# Nanobody design against adenylate kinase isoenzyme 6 homolog

Target, a eukaryotic adenylate kinase isoenzyme 6 homolog: MVRKRPNILVTGTPGTGKTTTSSALAEATQLRHINVGDLVKAKNLHDGWDDELDCYIINEDLVCDELEDTMEEGGNIVDYHGCDFFPERWFDLVVVLQTDNTVLYDRLTRRGYSESKLSNNIECEIFQTLLEEAKESYLQDIVLPLKSDSIQDISTNLSTLTEWIRRWQPST

Starting nanobody, numbered sequentially rather than by an antibody scheme: EVQLQASGGGLVQAGGSLRLSCAASRSIYSALSMGWYRQAPGKQRELVASIMFADVTNYPDSVKGRFAISRDNAENTVYLQMNSLKPEDTAVYYCNTVYPGRQRFWGQGTQVTVSS

Structure prediction before any mutation:
């Protein structure tokens, strides 16, 4: 019931630096980094592969079943490009990373994204789709948008999040 | 238990300004977020301004550019500066704090009345 360490969701459009930020934050704080994409692949928590979108078709119920006990334990940094299917009670903070459209375009182009996949992700970032989904799925008080355009932004974000984790206290 | 003491309300003519204060009995340094809400008669309570621990602020369109939230960690106080007030801003204003673990505390309201 009452977890001793916080659970944090780090979300954002692909290319906003979720995994880099999450991995570095986990190392700095000793929290567990959970890369949902990797988990889905490793545990077959999907309904197959989508050739057009070049990704797994995730099974949200299986993902939630897999993570339930871990999330109850607390002390997790969940890294995923979505946010709206997780139980609201899992997270103490929902971080939405945001990246300037030009920077994001360059990053995704270097990743070799197809024109279709690139266009879809840039449009998602332009309209701030993840931020709006987070505001609809979680209390506004725990949704934190952070700029992630540069290495300096990531360093600043790590300092901010590390300090928040350090002063976090469970309910008494 | 956290106690919040809101003050600074009053009667003001349209176009005027007011500054609300909310003093907390517990350090606001450890708060996740702090906010101001308002409730006019017959209406639902609505968010007016919020500030998170990273100083990220949020305002609805109805007050954006006119209202500014700030905090002073040393004084354990959060402020709402309200400029260019309109009659539709008339309401009871409530402050709140949210601490980790979803511990939400509310202050008693302070009345703001804006006359035409």
């Amino acid at each position: 019931m009452v977890r001793k360490r916080p659970n944090i969701l780090v979300t954002g459009t692909p290319g906003t630096g979720k995994t880099t930020t999450s991995s570095a934050l986990a190392e700095a704080t000793q929290l567990r980094h959970i890369n949902v994409g990797d988990l889905v692949k490793a545990k077959n928590l999907h309904d197959g592969w989508d050739d057009e979108l070049d990704c797994y078709i995730i099974n949200e119920d299986l993902v939630c079943d897999e993570l339930e006990d871990t999330m109850e334990e607390g002390g997790n940094i969940v890294d995923y490009h979505g946010c709206d299917f997780f139980p609201e009670r899992w997270f103490d903070l929902v971080v939405v990373l945001q990246t300037d459209n030009t920077v994001l375009y360059d990053r995704l182009t270097r990743r070799g994204y197809s024109e279709s996949k690139l266009s879809n992700n840039i449009e998602c970032e332009i309209f701030q789709t993840l931020l709006e989904e987070a505001k609809e799925s979680y209390l506004q008080d725990i949704v934190l948008p952070l700029k992630s355009d540069s290495i300096q932004d990531i360093s600043t974000n790590l300092s901010t999040l590390t300090e928040w984790i350090r002063r976090w206290q469970p309910s008494t | 238990e956290v106690q919040l003491q809101a003050s600074g309300g009053g009667l003001v003519q349209a176009g005027g300004s007011l500054r609300l204060s909310c003093a907390a009995s517990r350090s606001i340094y450890s708060a996740l977020s702090m906010g101001w809400y308002r409730q006019a008669p017959g209406k639902q309570r609505e968010l007016v301004a919020s500030i998170m621990f990273a100083d990220v602020t949020n305002y609805p369109d109805s007050v954006k550019g006119r209202f500014a939230i700030s905090r002073d960690n040393a004084e354990n106080t959060v402020y709402l500066q309200m400029n260019s007030l309109k009659p539709e801003d008339t309401a009871v204003y409530y402050c709140n704090t949210v601490y980790p673990g979803r511990q939400r505390f509310w202050g008693q309201g302070t009345q703001v009345t804006v006359s035409s």

All structures and outcomes described here are predictions from a structural model and have not been verified by experiment.

## Trial 1: F53I

Phe53, in the binder's CDR2, rests against the target's strand residues Leu93 and Leu144 and helix residues Thr160, Trp164 and Arg167. F53I replaces its ring with a smaller, branched hydrocarbon.

The prediction makes F53I a winner for binding, and it becomes the incumbent. Ile53 keeps Leu144, Thr160 and Trp164, while the binder's Leu32 picks up the contact with Leu93. This largely hydrophobic patch may accommodate a compact side chain more comfortably than a broad ring.

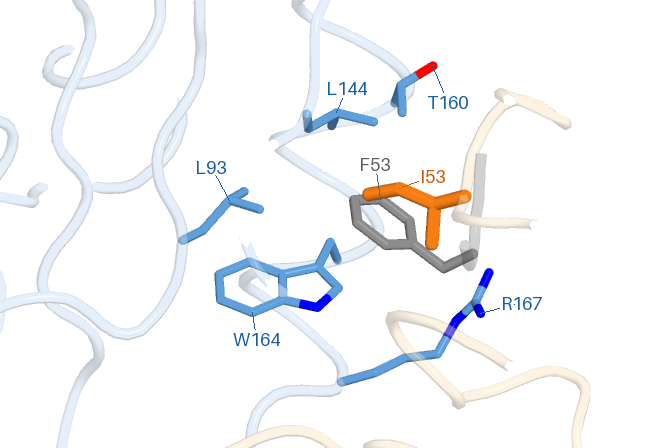
F53I beside target residues Leu93, Leu144, Thr160, Trp164 and Arg167, with the old side chain in gray, the new one in orange and the target's residues in blue. These views use one predicted model apiece and draw its polar contacts as dashes; some don't hold up in repeat predictions, and the text doesn't count them.

## Trial 2: R102M

Arg102, in CDR3, forms a salt bridge with the target's Glu88, hydrogen bonds to the backbones of Glu88 and Phe91, and lies against Asp92. R102M keeps a long side chain but removes its charge.

The mutation is predicted to be strongly affinity-reducing, and the incumbent stays. The model finds no reliable pose for the variant. Methionine probably puts greasy bulk beside acidic and backbone groups without replacing arginine's polar bonds.

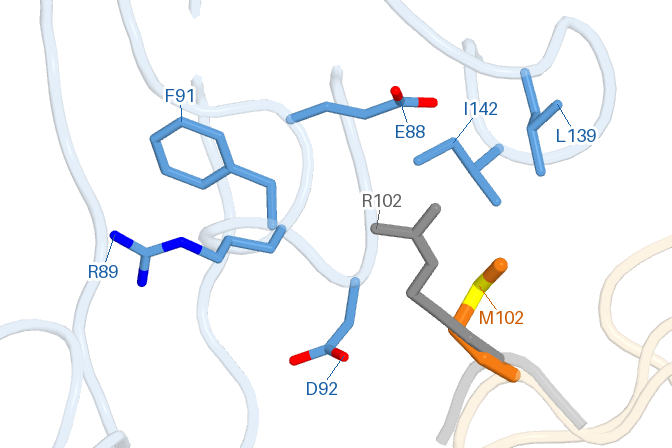
R102M with target residues Glu88, Arg89, Phe91, Asp92, Leu139 and Ile142.

## Trial 3: Y29E

Tyr29, in CDR1, leans on the target's Arg167 and hydrogen bonds to it. Y29E puts a negative charge near that arginine.

This binder is expected to bind about as strongly as the incumbent, so the mutation is not kept. Glu29 only grazes Arg167, and no salt bridge appears. The tyrosine ring seems to contribute little, and placing opposite charges near each other does not ensure that they pair.

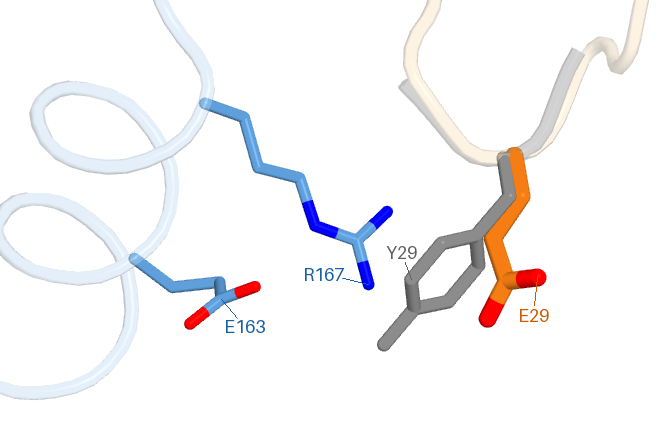
Y29E with target residues Glu163 and Arg167.

## Trial 4: M52F

Met52, in CDR2, lies along the target's Ile142, Val143 and Leu144, where a loop runs into a strand. M52F exchanges the flexible chain for an aromatic ring.

With this mutation the binder ends up binding far better in the model, and it becomes the incumbent. Phe52 sits against Leu93 and Leu144. Elsewhere on the binder, Ser33 now hydrogen bonds to the backbone of Asp141, Ile53 reaches Glu163 and Arg167, and Leu32 leaves Leu93 and Ile142. A rigid ring may fill the space by the two leucines better than methionine, although the contacts alone do not explain so large a gain.

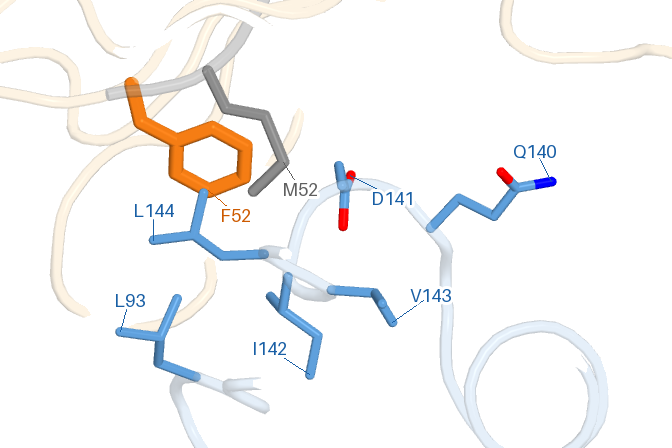
M52F with target residues Leu93, Gln140, Asp141, Ile142, Val143 and Leu144.

## Trial 5: N96D

Asn96, at the base of CDR3, hydrogen bonds to the target's Asp141. N96D preserves the shape but turns the amide into a carboxylate.

With N96D in place, predicted binding falls sharply, and the mutation is dropped. Asp96 makes no lasting contact with the target. CDR1 also rearranges: Ala31 and Leu32 replace Tyr29 at the target's Arg167, and Leu32 leaves Trp164. The likely cause is that aspartate cannot donate a hydrogen bond to Asp141 and repels it instead.

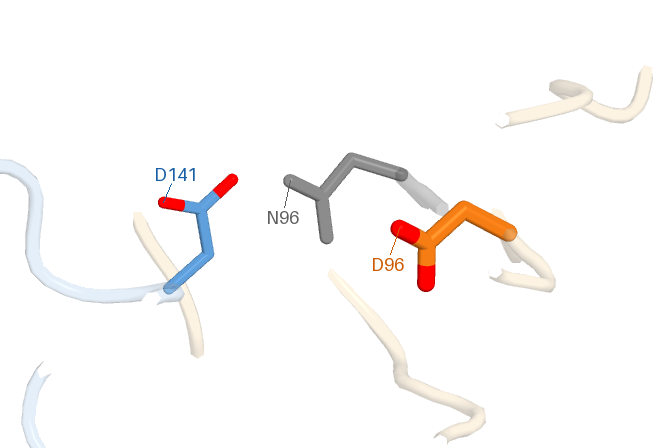
N96D with target residue Asp141.

## Trial 6: L32N

Leu32, in CDR1, sits against Trp164 on the target's helix. L32N substitutes a polar side chain of similar size.

On the prediction, L32N counts as a heavy loser for binding and is set aside. The variant has no dependable pose, so its contacts cannot be read. An amide is presumably a poor partner for the tryptophan ring, since it gives up water on burial without supplying leucine's hydrophobic surface.

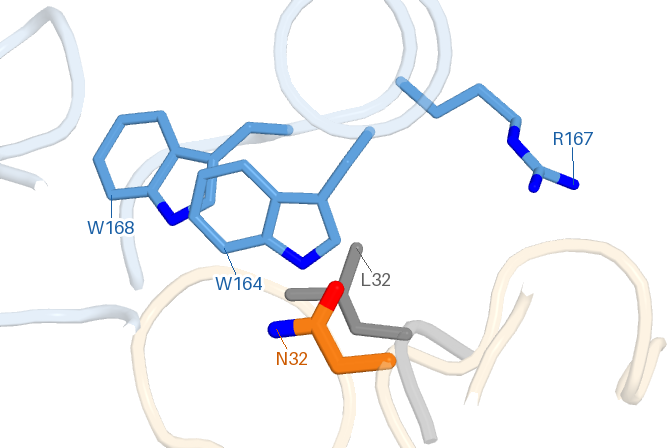
L32N with target residues Trp164, Arg167 and Trp168.

## Trial 7: R102W

In the current incumbent, Arg102 forms salt bridges with the target's Glu88 and Asp92, hydrogen bonds to the Phe91 backbone and touches Arg89. It also lies near the like-charged Arg3. R102W introduces a large, neutral ring system.

The computed effect is affinity-reducing, and the incumbent is unchanged. Trp102 hydrogen bonds to Asp92 but has no salt bridges. The binder's Ala31 replaces Tyr29 at Arg167, Ile53 gains Thr160, and Ser33 loses its bond to Asp141. Taken with R102M, this suggests that the polar site dislikes large hydrophobic groups, with tryptophan's hydrogen bond perhaps softening the loss.

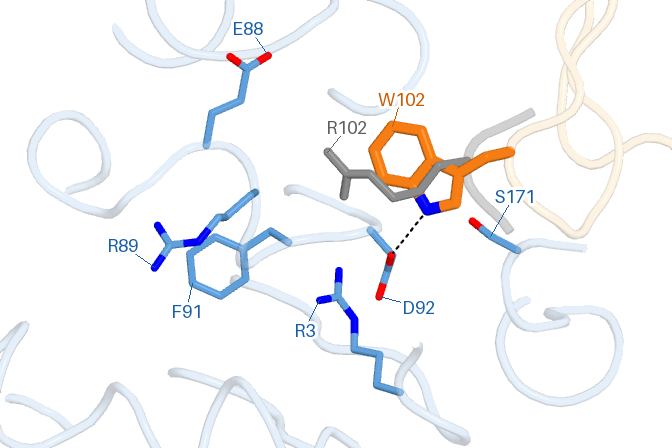
R102W with target residues Arg3, Glu88, Arg89, Phe91, Asp92 and Ser171.

## Trial 8: P100I

Pro100, in CDR3, nestles against the target's Trp168 and Gln169, near the end of that chain. P100I opens the proline ring into a bulkier, branched side chain.

This binder is predicted to bind much more weakly than the incumbent and is discarded. The model cannot place it on the target with confidence. Isoleucine may crowd a close approach to the target, or distort the turn that the loop needs to make.

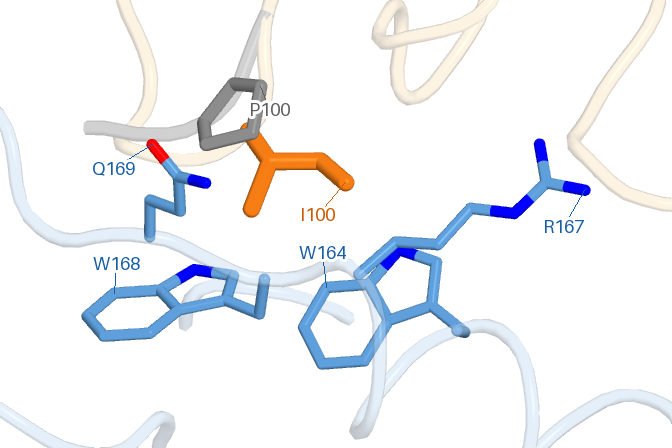
P100I with target residues Trp164, Arg167, Trp168 and Gln169.

## Trial 9: P100G

P100G takes the same Pro100, lying against the target's Trp168 and Gln169, and removes the side chain altogether.

Here the binder ends up with about the same predicted binding as before, so proline stays. Gly100 only brushes Trp168, Gln169 and Ser171. The binder's Leu32 gains Leu93 and Ile142, and Phe52 gains Val143, while Ile53 loses Glu163 and Arg167, and Asn58 loses Pro145. Since glycine is tolerated, the trouble with isoleucine is more likely its bulk or branching than the loss of proline's rigidity.

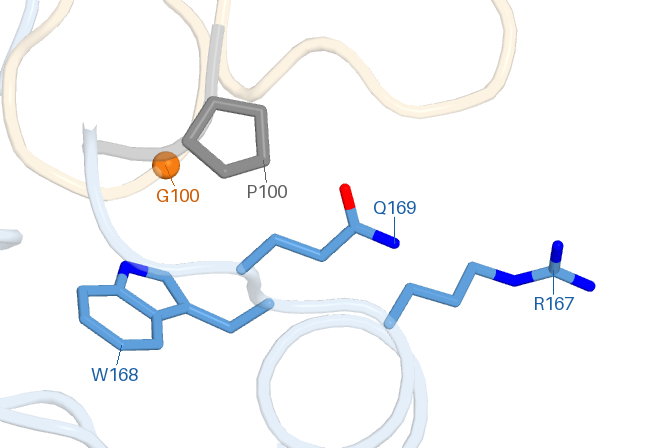
P100G with target residues Arg167, Trp168 and Gln169.

## Trial 10: R102S

Arg102 still pairs with the target's Glu88 and Asp92 and contacts Arg89 and the Phe91 backbone, with Arg3 close by. R102S shortens it to a small hydroxyl side chain.

With R102S in place, predicted binding rises, giving a new incumbent. Ser102 hydrogen bonds to Asp92 and Trp168. The binder's Leu32 and Pro100 now meet Arg167 and Ile53 meets Thr160, while Tyr29 loses its side-chain hold on Arg167 and Ser33 its bond to Asp141.

The salt bridges are apparently dispensable. Relief of repulsion from Arg3 may help, but methionine and tryptophan remove the charge too. Serine's advantage probably comes from being both small and polar.

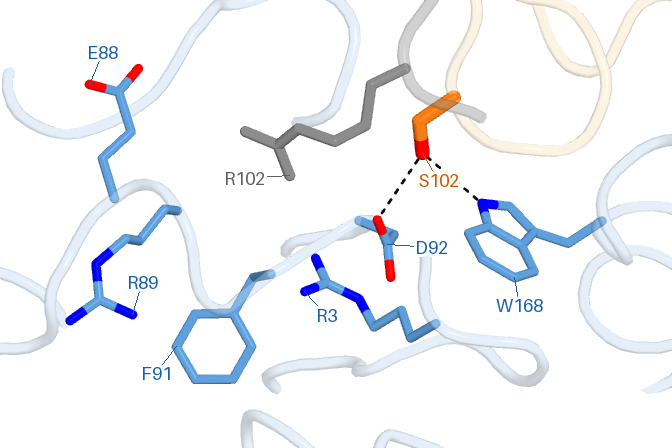
R102S with target residues Arg3, Glu88, Arg89, Phe91, Asp92 and Trp168.

## Trial 11: F52S

Phe52 is now lodged against the target's Leu144. F52S trades its ring for a short, polar group.

The model rates F52S as a severe loser for binding, and phenylalanine is retained. No trustworthy pose emerges. Serine probably leaves a gap over the hydrophobic strand, which agrees with the earlier gain from replacing methionine with a larger ring.

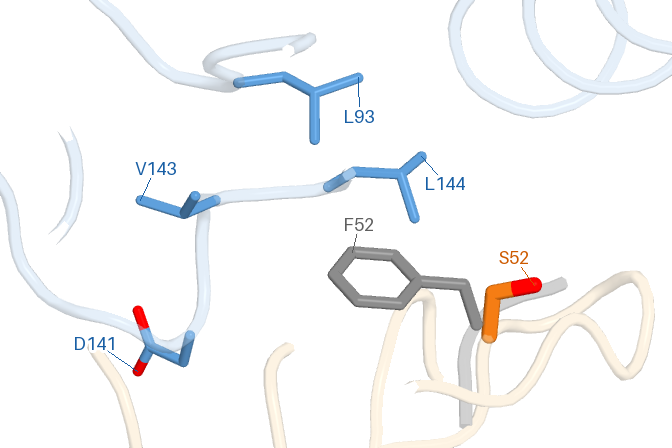
F52S, with the variant laid onto the earlier design's pose, beside target residues Leu93, Asp141, Val143 and Leu144.

## Trial 12: Y29F

In this incumbent, Tyr29 hydrogen bonds to the target's Arg167 through its own backbone. Y29F removes the side chain's hydroxyl.

The change is predicted to be affinity-neutral and is not carried forward. Phe29 makes the same backbone bond. As with Y29E, the identity of this side chain appears to matter little.

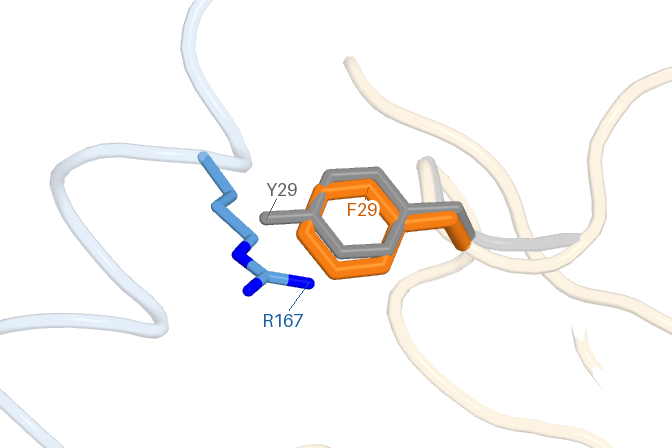
Y29F with target residue Arg167.

## Trial 13: S102N

Ser102 hydrogen bonds to the target's Asp92 and Trp168. S102N offers a slightly larger polar group.

In the model this binder binds about as strongly as the incumbent, so serine remains. Asn102 lies against Asp92 and hydrogen bonds to its backbone and to Trp168. The binder's Gly101 shifts its backbone bond from Trp168 to Gln169, and Leu32 loses touch with Trp168. Either short hydrogen-bonding residue seems able to satisfy this site.

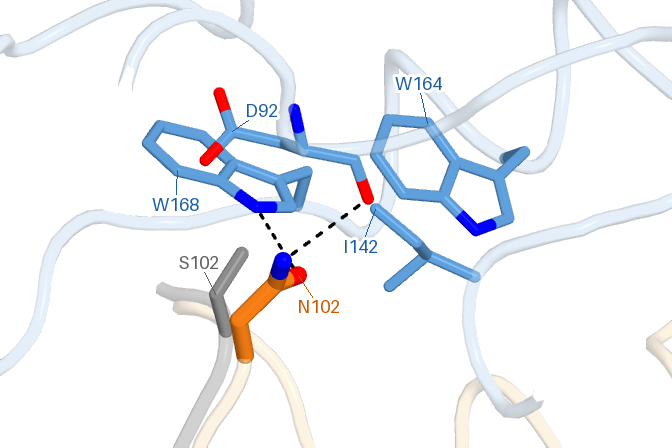
S102N with target residues Asp92, Ile142, Trp164 and Trp168.

## Trial 14: F52W

F52W enlarges the ring of Phe52, which rests on the target's Leu144, to an indole.

The binder ends up with better predicted binding and takes over as the incumbent. Trp52 spreads across Leu93, Asp141, Ile142, Val143, Leu144 and Trp164. The backbone of the binder's framework residue Arg45 gains a hydrogen bond to Gln140, and Pro100 and Gly101 engage Gln169. Meanwhile Tyr37 loses a bond to the Asp141 backbone, Leu32 leaves Trp168, and Ile53 leaves Thr160. The gain probably arises because the wider ring spans the hydrophobic surface between the target's strands and helix.

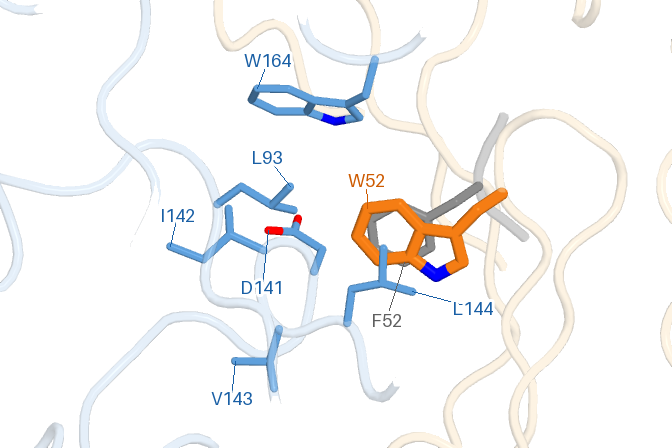
F52W with target residues Leu93, Asp141, Ile142, Val143, Leu144 and Trp164.

## Trial 15: G101Y

Gly101, in CDR3, makes a backbone-to-backbone hydrogen bond with the target's Gln169. G101Y adds a large aromatic side chain.

With G101Y in place, computed binding falls steeply, and the incumbent stands. Tyr101 keeps the backbone bond and also leans on Gln169, so the contacts do not explain the loss. The loop may need a backbone conformation that glycine adopts more easily.

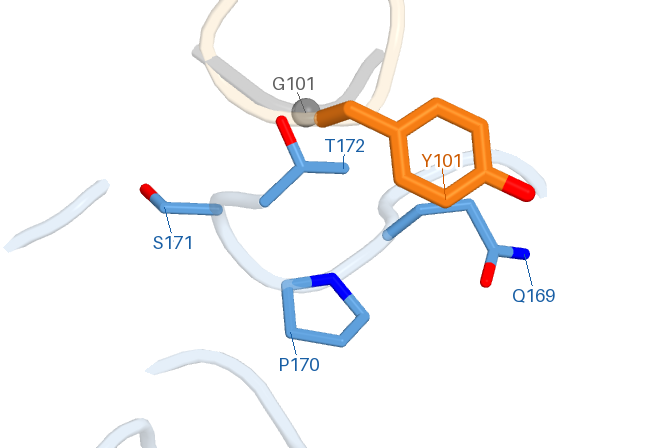
G101Y with target residues Gln169, Pro170, Ser171 and Thr172.

## Final design

The best design comes from trial 14 and differs from the start by M52W, F53I and R102S. It is predicted to bind far better than the starting nanobody, through a confidently modelled interface.

Final sequence: EVQLQASGGGLVQAGGSLRLSCAASRSIYSALSMGWYRQAPGKQRELVASIWIADVTNYPDSVKGRFAISRDNAENTVYLQMNSLKPEDTAVYYCNTVYPGSQRFWGQGTQVTVSS

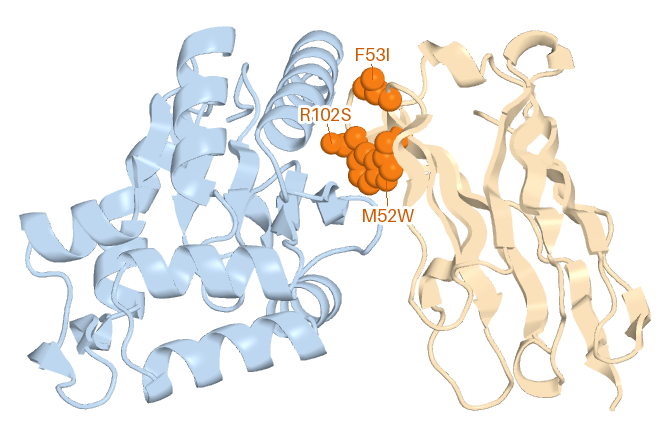
The whole final complex, with the target in pale blue, the binder in pale orange and the side chains that differ from the start as orange spheres.

## What the target wants from a binder

The predictions favor hydrophobic coverage of the target's Leu93, Ile142 to Leu144, and Trp164. Binder position 52 does best with a large aromatic, tryptophan ahead of phenylalanine. Beside it, isoleucine is preferred to phenylalanine at 53, and leucine to asparagine at 32. The small polar residues tried at 32 and 52 are very costly.

Near the target's Asp141, the predictions favor keeping the binder's neutral Asn96 and avoiding an acid there. The final model also has the binder's Arg104 paired with Asp141, Asn58 bonded to the Pro145 backbone, and framework residues Tyr37, Arg45 and Leu47 around Gln140, though no trial mutates these.

Along the target's tail, the predictions favor a compact CDR3: proline or glycine at 100, glycine at 101, and serine or asparagine at 102, where the final serine hydrogen bonds to the target's Ser171. Large hydrophobic side chains are best avoided at all three positions. Position 29, which finally meets Arg167 through its backbone, tolerates both substitutions tried and gains from neither.